# Designing a minibinder against a bacterial Pleckstrin homology domain-containing protein

Target sequence: MSERFAIRFGFWKWLLALLGMGPGVSDVETGPRELRVRMGWGFRTTIPASSVSGIHRDRDMWWGIGVHGWAGRWLVNGSVRGIVRIEVDPPARAWVIGVPVRLRELFVSLDDPDGFVAALSSREQVG

Starting binder sequence: GASEEEIMRVVRIVIAAARIMGFTDEETRKIGEPAEIFARLYPEQRPAVETIAIARARDYLRRNN

This is the structural model for those sequences.
């Protein structure tokens, strides 16, 4: 069964929509084999479920809006709030504006961050 | 000063792109105000926003030409 989690947007919604990274083209989708994260044409990744090594709520992230990162750490957010940190080991491949990068740590803003953490934690326990 | 000129360049480009892409007047206002604030908060991101906005408008024109 797959489940979709909305990336959290707020004040920045329409700006990000112009830039092709708005709510209608952005989401997080969980499935039994993989976790998919997309923010328009700016970011996409498919993380194997076996590579998700940690899921945690994190503090508000003010160092960027949209897609920001380096050295395997990527912030993908429409809001500074609702941040979940996803640890990825072994690293997954992601595409940032069409350029392949390695992904070790993903920060994403979610409307329901606690629900996301709970959903992935219960799968890990059952599986 | 120079930083205000750079901020307003971001806003002008973003608004122009929004109008090219057929955003309504209301939507364009909701784009422009956050664009100014974004450009103030994240000065290192000004060129990226400009480049992306231009690319979005060019792609829209190509698809609709």
């Amino acid at each position: 069964m797959s489940e979709r989690f909305a990336i959290r947007f707020g004040f920045w919604k329409w700006l990000l929509a112009l830039l092709g990274m708005g709510p209608g083209v952005s989401d997080v989708e969980t499935g039994p084999r993989e976790l998919r994260v997309r923010m328009g044409w700016g970011f996409r990744t498919t993380i194997p479920a076996s590579s998700v090594s940690g899921i945690h709520r994190d503090r508000d992230m003010w160092w960027g809006i949209g897609v920001h990162g380096w050295a395997g750490r990527w912030l993908v957010n429409g809001s500074v709030r609702g941040i979940v940190r996803i640890e990825v080991d072994p690293p997954a491949r992601a595409w940032v504006i069409g350029v392949p990068v390695r992904l070790r740590e993903l920060f994403v803003s979610l409307d329901d961050p606690d629900g996301f953490v709970a959903a992935l934690s219960s799968r890990e326990q059952v599986g | 000063g120079a930083s205000e000129e750079e901020i307003m360049r971001v806003v002008r480009i973003v608004i122009a792109a929004a109008r090219i892409m057929g955003f309504t007047d209301e939507e364009t206002r909701k784009i422009g105000e956050p664009a100014e604030i974004f450009a103030r908060l994240y000065p290192e991101q000004r060129p990226a926003v400009e480049t992306i906005a231009i690319a979005r408008a060019r792609d829209y024109l190509r698809r609709n030409n």

Every structure and binding outcome here comes from prediction, and none has been measured.

## Candidate 1

Which direction does the predicted affinity move with V14S? Upward. Val14, in the binder's first helix, rests against the target's Leu18, whereas the smaller, polar serine only grazes Leu15 and Leu18. Meanwhile, binder Pro34 gains contact with target Leu15, so removing bulk may let the neighbouring helix settle closer. V14S is carried forward.

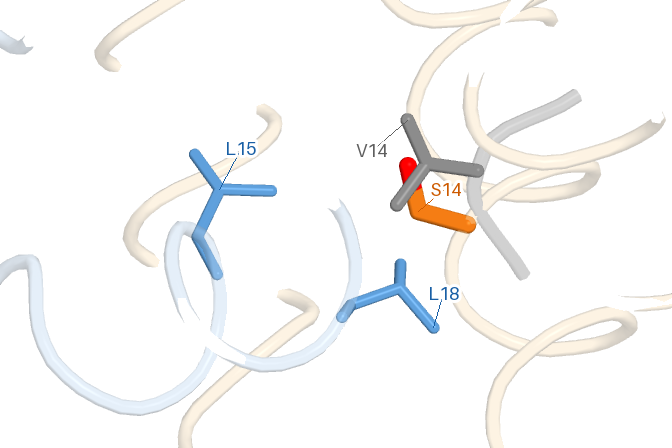
V14S beside target Leu15 and Leu18, with the old side chain gray, the new one orange and target residues blue. Here and below, any dashes link polar atoms that lie close in one sampled model; a bond that most other predictions lack is treated as absent in the text.

## Candidate 2

Would the P34F/A53V variant be expected to bind less well than the best design so far? Yes, far less well. In the binder's second helix, Phe34 keeps proline's contacts with target Phe11 and Trp12 but trades Leu15 for Trp14. In the third helix, Val53 presses against target Leu18, which alanine only brushed.

Elsewhere, binder Arg56 gains packing against Leu18, but Ile31 loses Leu15, Val49 loses Leu19, and Tyr42 loses its hydrogen bond to the target's Trp62 backbone. Added bulk may be displacing the binder, though either mutation could be responsible.

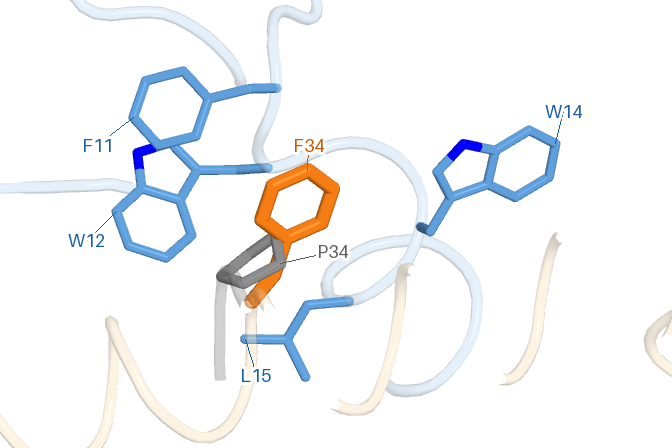
P34F with target Phe11, Trp12, Trp14 and Leu15.

## Candidate 3

What does E33M/Q45Y/A53Q do to predicted binding? It weakens it greatly, and the binder can no longer be placed reliably. Beforehand, binder Glu33 in the second helix skims target Phe11, while in the third helix Gln45 hydrogen-bonds to target His68 and Ala53 lies near Leu18 and Leu19. Tyrosine and glutamine both demand more room than the residues they replace, but the contacts cannot identify a cause.

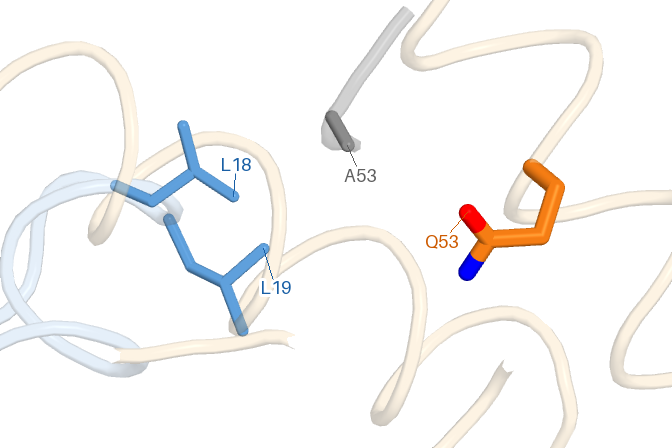
A53Q laid onto the earlier design's pose, near target Leu18 and Leu19.

## Candidate 4

Where does the computed affinity go with S14D/E33Q/I37Y? Steeply downward, with no dependable bound structure. Aspartate would put a charge beside target Leu15 and Leu18, and tyrosine would add a large ring where Ile37, in the binder's second helix, meets target Phe11 and Trp12. Either could be costly. E33Q looks milder, but its effect is not separated from theirs.

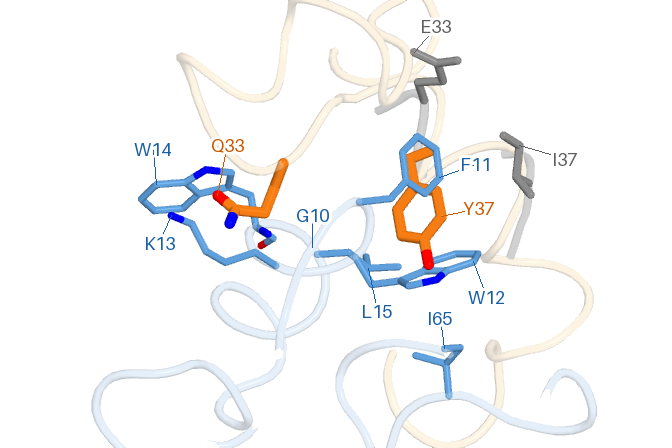
E33Q/I37Y laid onto the earlier design's pose, with target Gly10 through Leu15 and Ile65.

## Candidate 5

Is Y42N/Q45E/I52A predicted to bind less well than the best design so far? Yes, by a wide margin, and its position on the target becomes uncertain. Binder Tyr42, in the loop after the second helix, hydrogen-bonds to the target's Trp62 backbone and lies against Gly64. Gln45 bonds to target His68, and Ile52 in the third helix covers Leu19 and Trp41. Shortening two side chains and charging the other plausibly removes several supports at once.

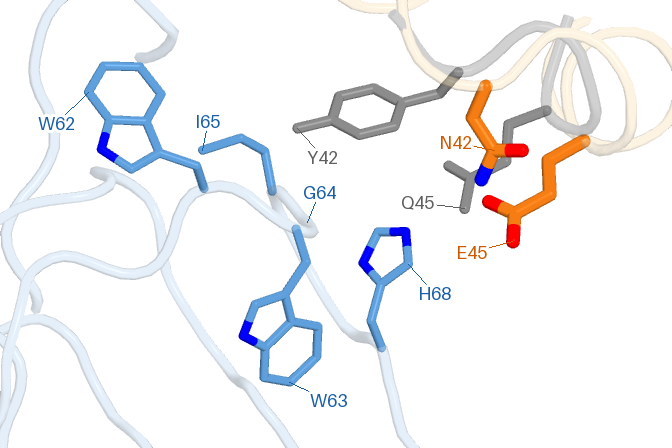
Y42N/Q45E laid onto the earlier design's pose, with target Trp62 through Ile65 and His68.

## Candidate 6

What does P34Y do to modelled binding? It weakens it sharply. Binder Pro34 nestles among target Phe11, Trp12 and Leu15, while tyrosine reaches only Phe11 and Trp14. Binder Ile31 also loses Leu15, and Tyr42 loses Gly64. This single mutation echoes the phenylalanine in candidate 2, suggesting that an aromatic ring is too large here and holds its neighbours off the target.

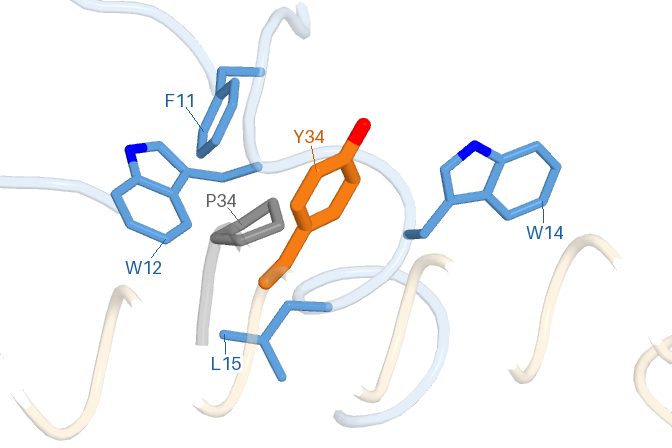
P34Y with target Phe11, Trp12, Trp14 and Leu15.

## Candidate 7

Which way does the predicted affinity move with P34A/I37V/Q45N? Upward. Binder Ala34 retains target Phe11 and Leu15 while giving up Trp12, and Val37 keeps isoleucine's contacts with Phe11 and Trp12. Asn45 loses the hydrogen bond to target His68, which therefore seems dispensable here, and binder Ala17 gains contact with Leu18.

Smaller side chains may allow a closer fit, and alanine suits a helix better than proline does, but no mutation can take sole credit. All three are carried forward.

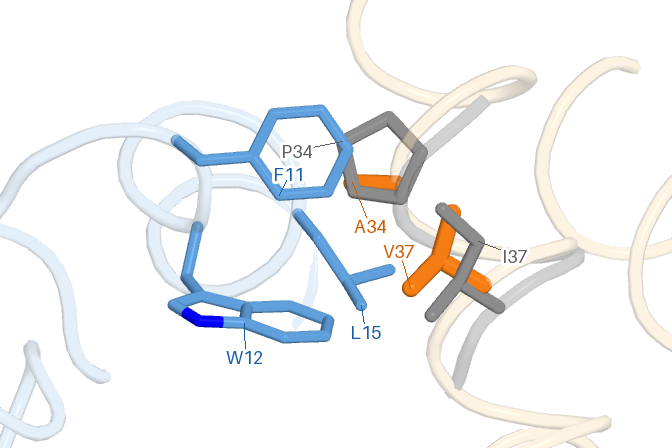
P34A/I37V with target Phe11, Trp12 and Leu15.

## Candidate 8

Would F38L/L41M be expected to bind less well than the best design so far? No, it is predicted to bind better. Both positions lie late in the binder's second helix. Leu38 preserves phenylalanine's contacts with target Trp12 and Leu15 using less bulk, while position 41 switches from Trp12 to Trp62 in a target loop. Flexible, nonpolar methionine suits an indole ring, although the gain could come from either mutation. Both are kept.

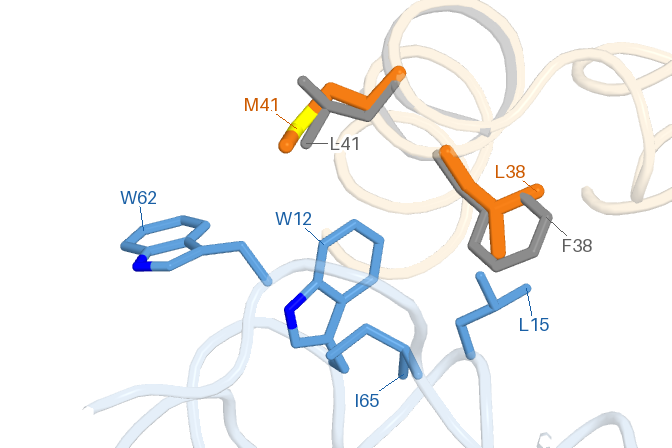
F38L/L41M with target Trp12, Leu15, Trp62 and Ile65.

## Candidate 9

What does A17E/Y42F do to computed binding? It weakens it severely, leaving no trustworthy arrangement of the complex. Binder Ala17, in the first helix, sits against target Leu18, an unwelcoming neighbour for a charge. Binder Tyr42 by now touches Trp12, Gly64 and Ile65 and still bonds to the Trp62 backbone. Phenylalanine keeps the ring but has no hydroxyl to offer. Either change could explain the loss.

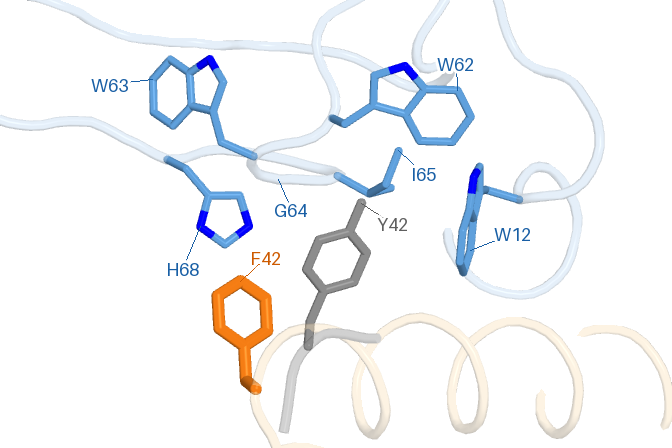
Y42F laid onto the earlier design's pose, with target Trp12, Trp62 through Ile65, and His68.

## Candidate 10

Which direction does the modelled affinity take with K30E/Y42N? Downward. Position 30, in the binder's second helix, stays against target Trp14 despite the reversed charge. Asn42, however, makes no lasting contact, forfeiting tyrosine's packing and its hydrogen bond. That is the visible loss, but glutamate may also be a poorer partner than lysine for a tryptophan ring.

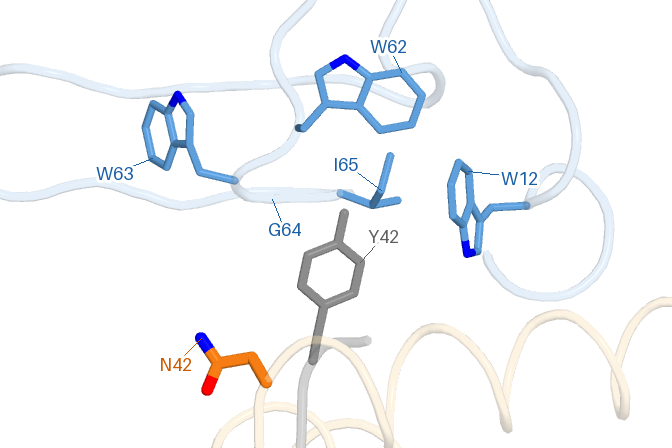
Y42N with target Trp12 and Trp62 through Ile65.

## Candidate 11

Is A17R/A34L predicted to bind less well than the best design so far? Yes, much less well, with no convincing bound structure. Binder Ala17 faces target Leu18, and Ala34 now touches Phe11, Trp12 and Leu15. Both replacements probably need more space than these sites offer, and arginine also brings charge to an oily surface. Their effects cannot be told apart.

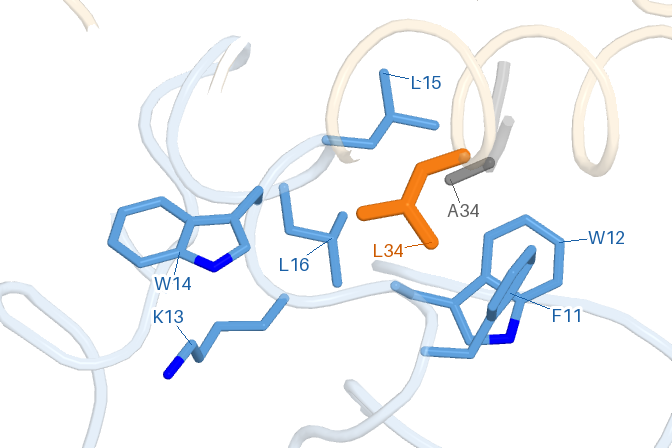
A34L laid onto the earlier design's pose, with target Phe11 through Leu16.

## Candidate 12

What does A18K do to predicted binding? It weakens it drastically, and the binder finds no reliable placement. Ala18, in the binder's first helix, makes only glancing contact with target Leu18. A long, charged lysine may crowd the interface or disturb the binder's own helices, so even a light contact can mark a position with little room to spare.

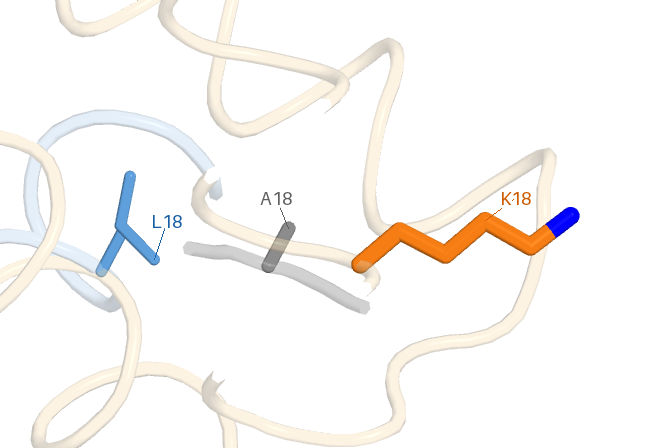
A18K laid onto the earlier design's pose, beside target Leu18.

## Candidate 13

Where does the computed affinity go with A34Q? Downward. Binder Gln34 keeps alanine's partners, adds target Trp14, and hydrogen-bonds to the backbone of Phe11, Trp14 and Leu15. Binder Tyr42 also picks up Trp63. The added contacts do not explain the decline, but squeezing a larger, polar side chain into this hydrophobic site may cost more than its hydrogen bonds repay.

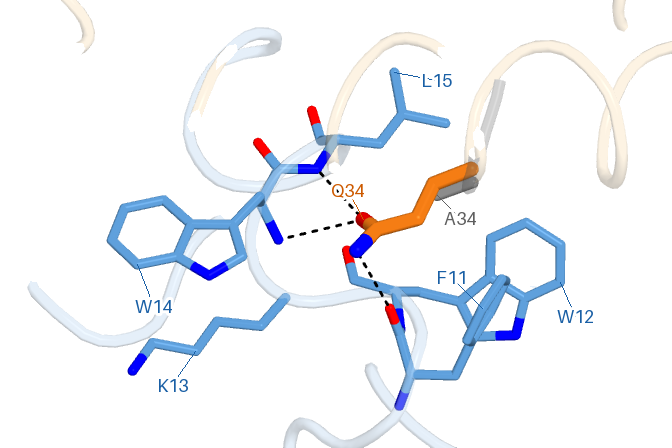
A34Q with target Phe11 through Leu15.

## Candidate 14

Would I31P be expected to bind less well than the best design so far? Yes, far less well, and the modelled complex becomes unreliable. Ile31, in the binder's second helix, spans target Trp14, Leu15 and Leu18. Proline lacks that reach and cannot donate a helical backbone hydrogen bond, so it probably harms both the packing and the helix that presents it.

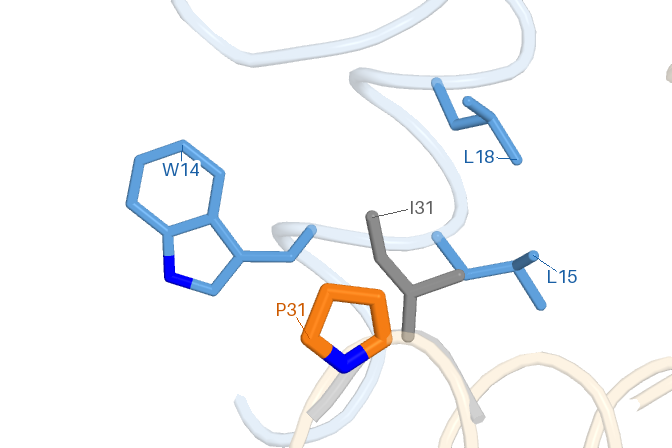
I31P laid onto the earlier design's pose, with target Trp14, Leu15 and Leu18.

## Candidate 15

What does E27R/M41V do to modelled binding? Nothing notable; it holds about steady. Early in the binder's second helix, Arg27 lies against target Trp14 just as glutamate did, while the shorter Val41 lets go of Trp62. Both positions may be tolerant, or a gain at one may offset a loss at the other. Neither mutation is carried forward.

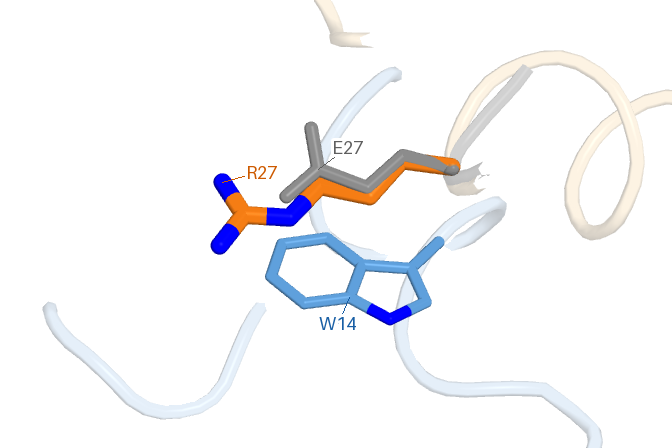
E27R beside target Trp14.

## Candidate 16

Which way does the predicted affinity move with A34V? Sharply downward, with no credible docking. Valine is as nonpolar as the alanine it replaces and only modestly larger, but it branches next to the binder's backbone. The space among target Phe11, Trp12 and Leu15 apparently accepts a methyl group or proline's compact ring, and little else.

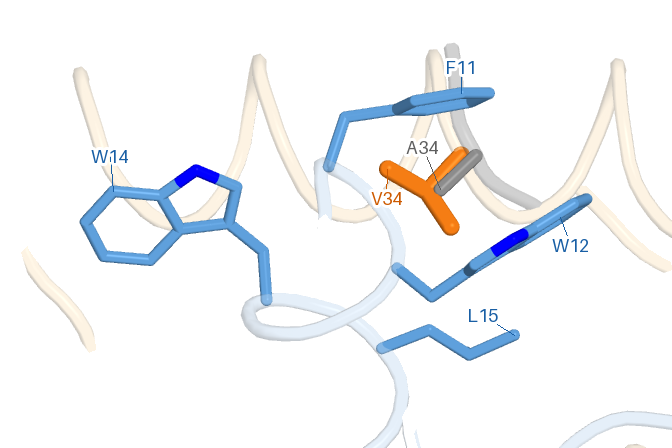
A34V with target Phe11, Trp12, Trp14 and Leu15.

## Candidate 17

Is S14A/K30E/V37I predicted to bind less well than the best design so far? Yes, less well. Binder Ala14 still grazes target Leu18 but no longer Leu15, Glu30 stays on Trp14, Ile37 keeps Phe11 and Trp12, and Tyr42 gains Trp63. These small shifts offer no clear explanation. K30E also appears in candidate 10, which makes it a suspect, but it is never tested alone.

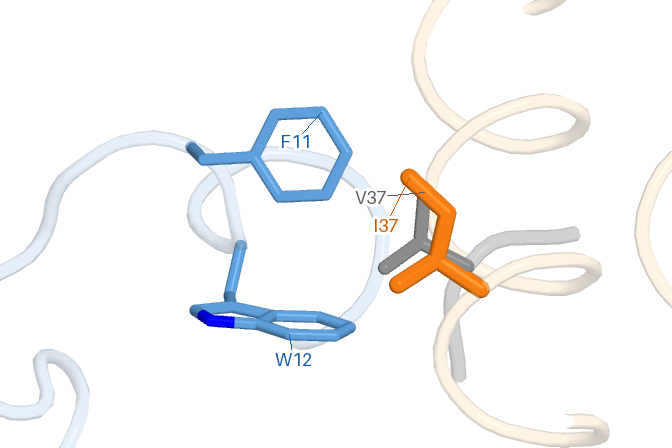
V37I with target Phe11 and Trp12.

## What this target wants from a binder

The best design overall is candidate 8, which carries V14S/P34A/I37V/F38L/L41M/Q45N. It is predicted to bind far better than the starting design, and its interface is modelled with confidence.

Final binder sequence: GASEEEIMRVVRISIAAARIMGFTDEETRKIGEAAEVLARMYPENRPAVETIAIARARDYLRRNN

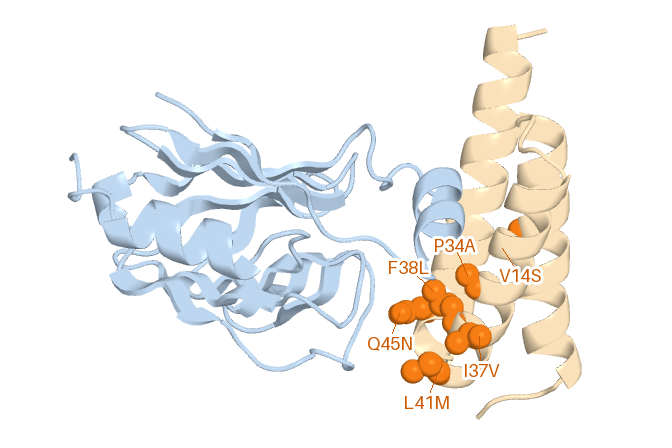
The final complex, with the target pale blue, the binder pale orange and side chains that differ from the start shown as orange spheres.

The predictions favor a close, mostly nonpolar fit against the target's Phe11 and the helix bearing Trp12, Trp14, Leu15 and Leu18. The binder's second helix carries much of this through Ile31, Ala34, Val37 and Leu38, with Phe23 in the preceding loop covering Trp14, Ala17 and Leu18. Position 34 gives the clearest lesson: alanine or proline fits, while tyrosine, glutamine and valine each lower predicted affinity on their own. Near target Leu18, the models favor small, uncharged binder residues, namely Ser14, Ala17 and Ala18.

Around this core, they favor keeping binder Tyr42, with its ring against target Trp12, Gly64 and Ile65 and its hydrogen bond to the Trp62 backbone, although every replacement came with other mutations. The final model also uses hydrophobic Val49 and Ile52 against target Leu19, and Arg56 to hydrogen-bond to the backbone of Ala17 and Leu18. Binder positions 27 and 41 seem more forgiving, and the hydrogen bond to target His68 appears optional.

The predictions argue against bulk at binder position 34, proline at 31, and charged side chains at 14, 17 or 18, with the evidence on charge firmest at 18. On this target they reward a snug fit more than added contacts.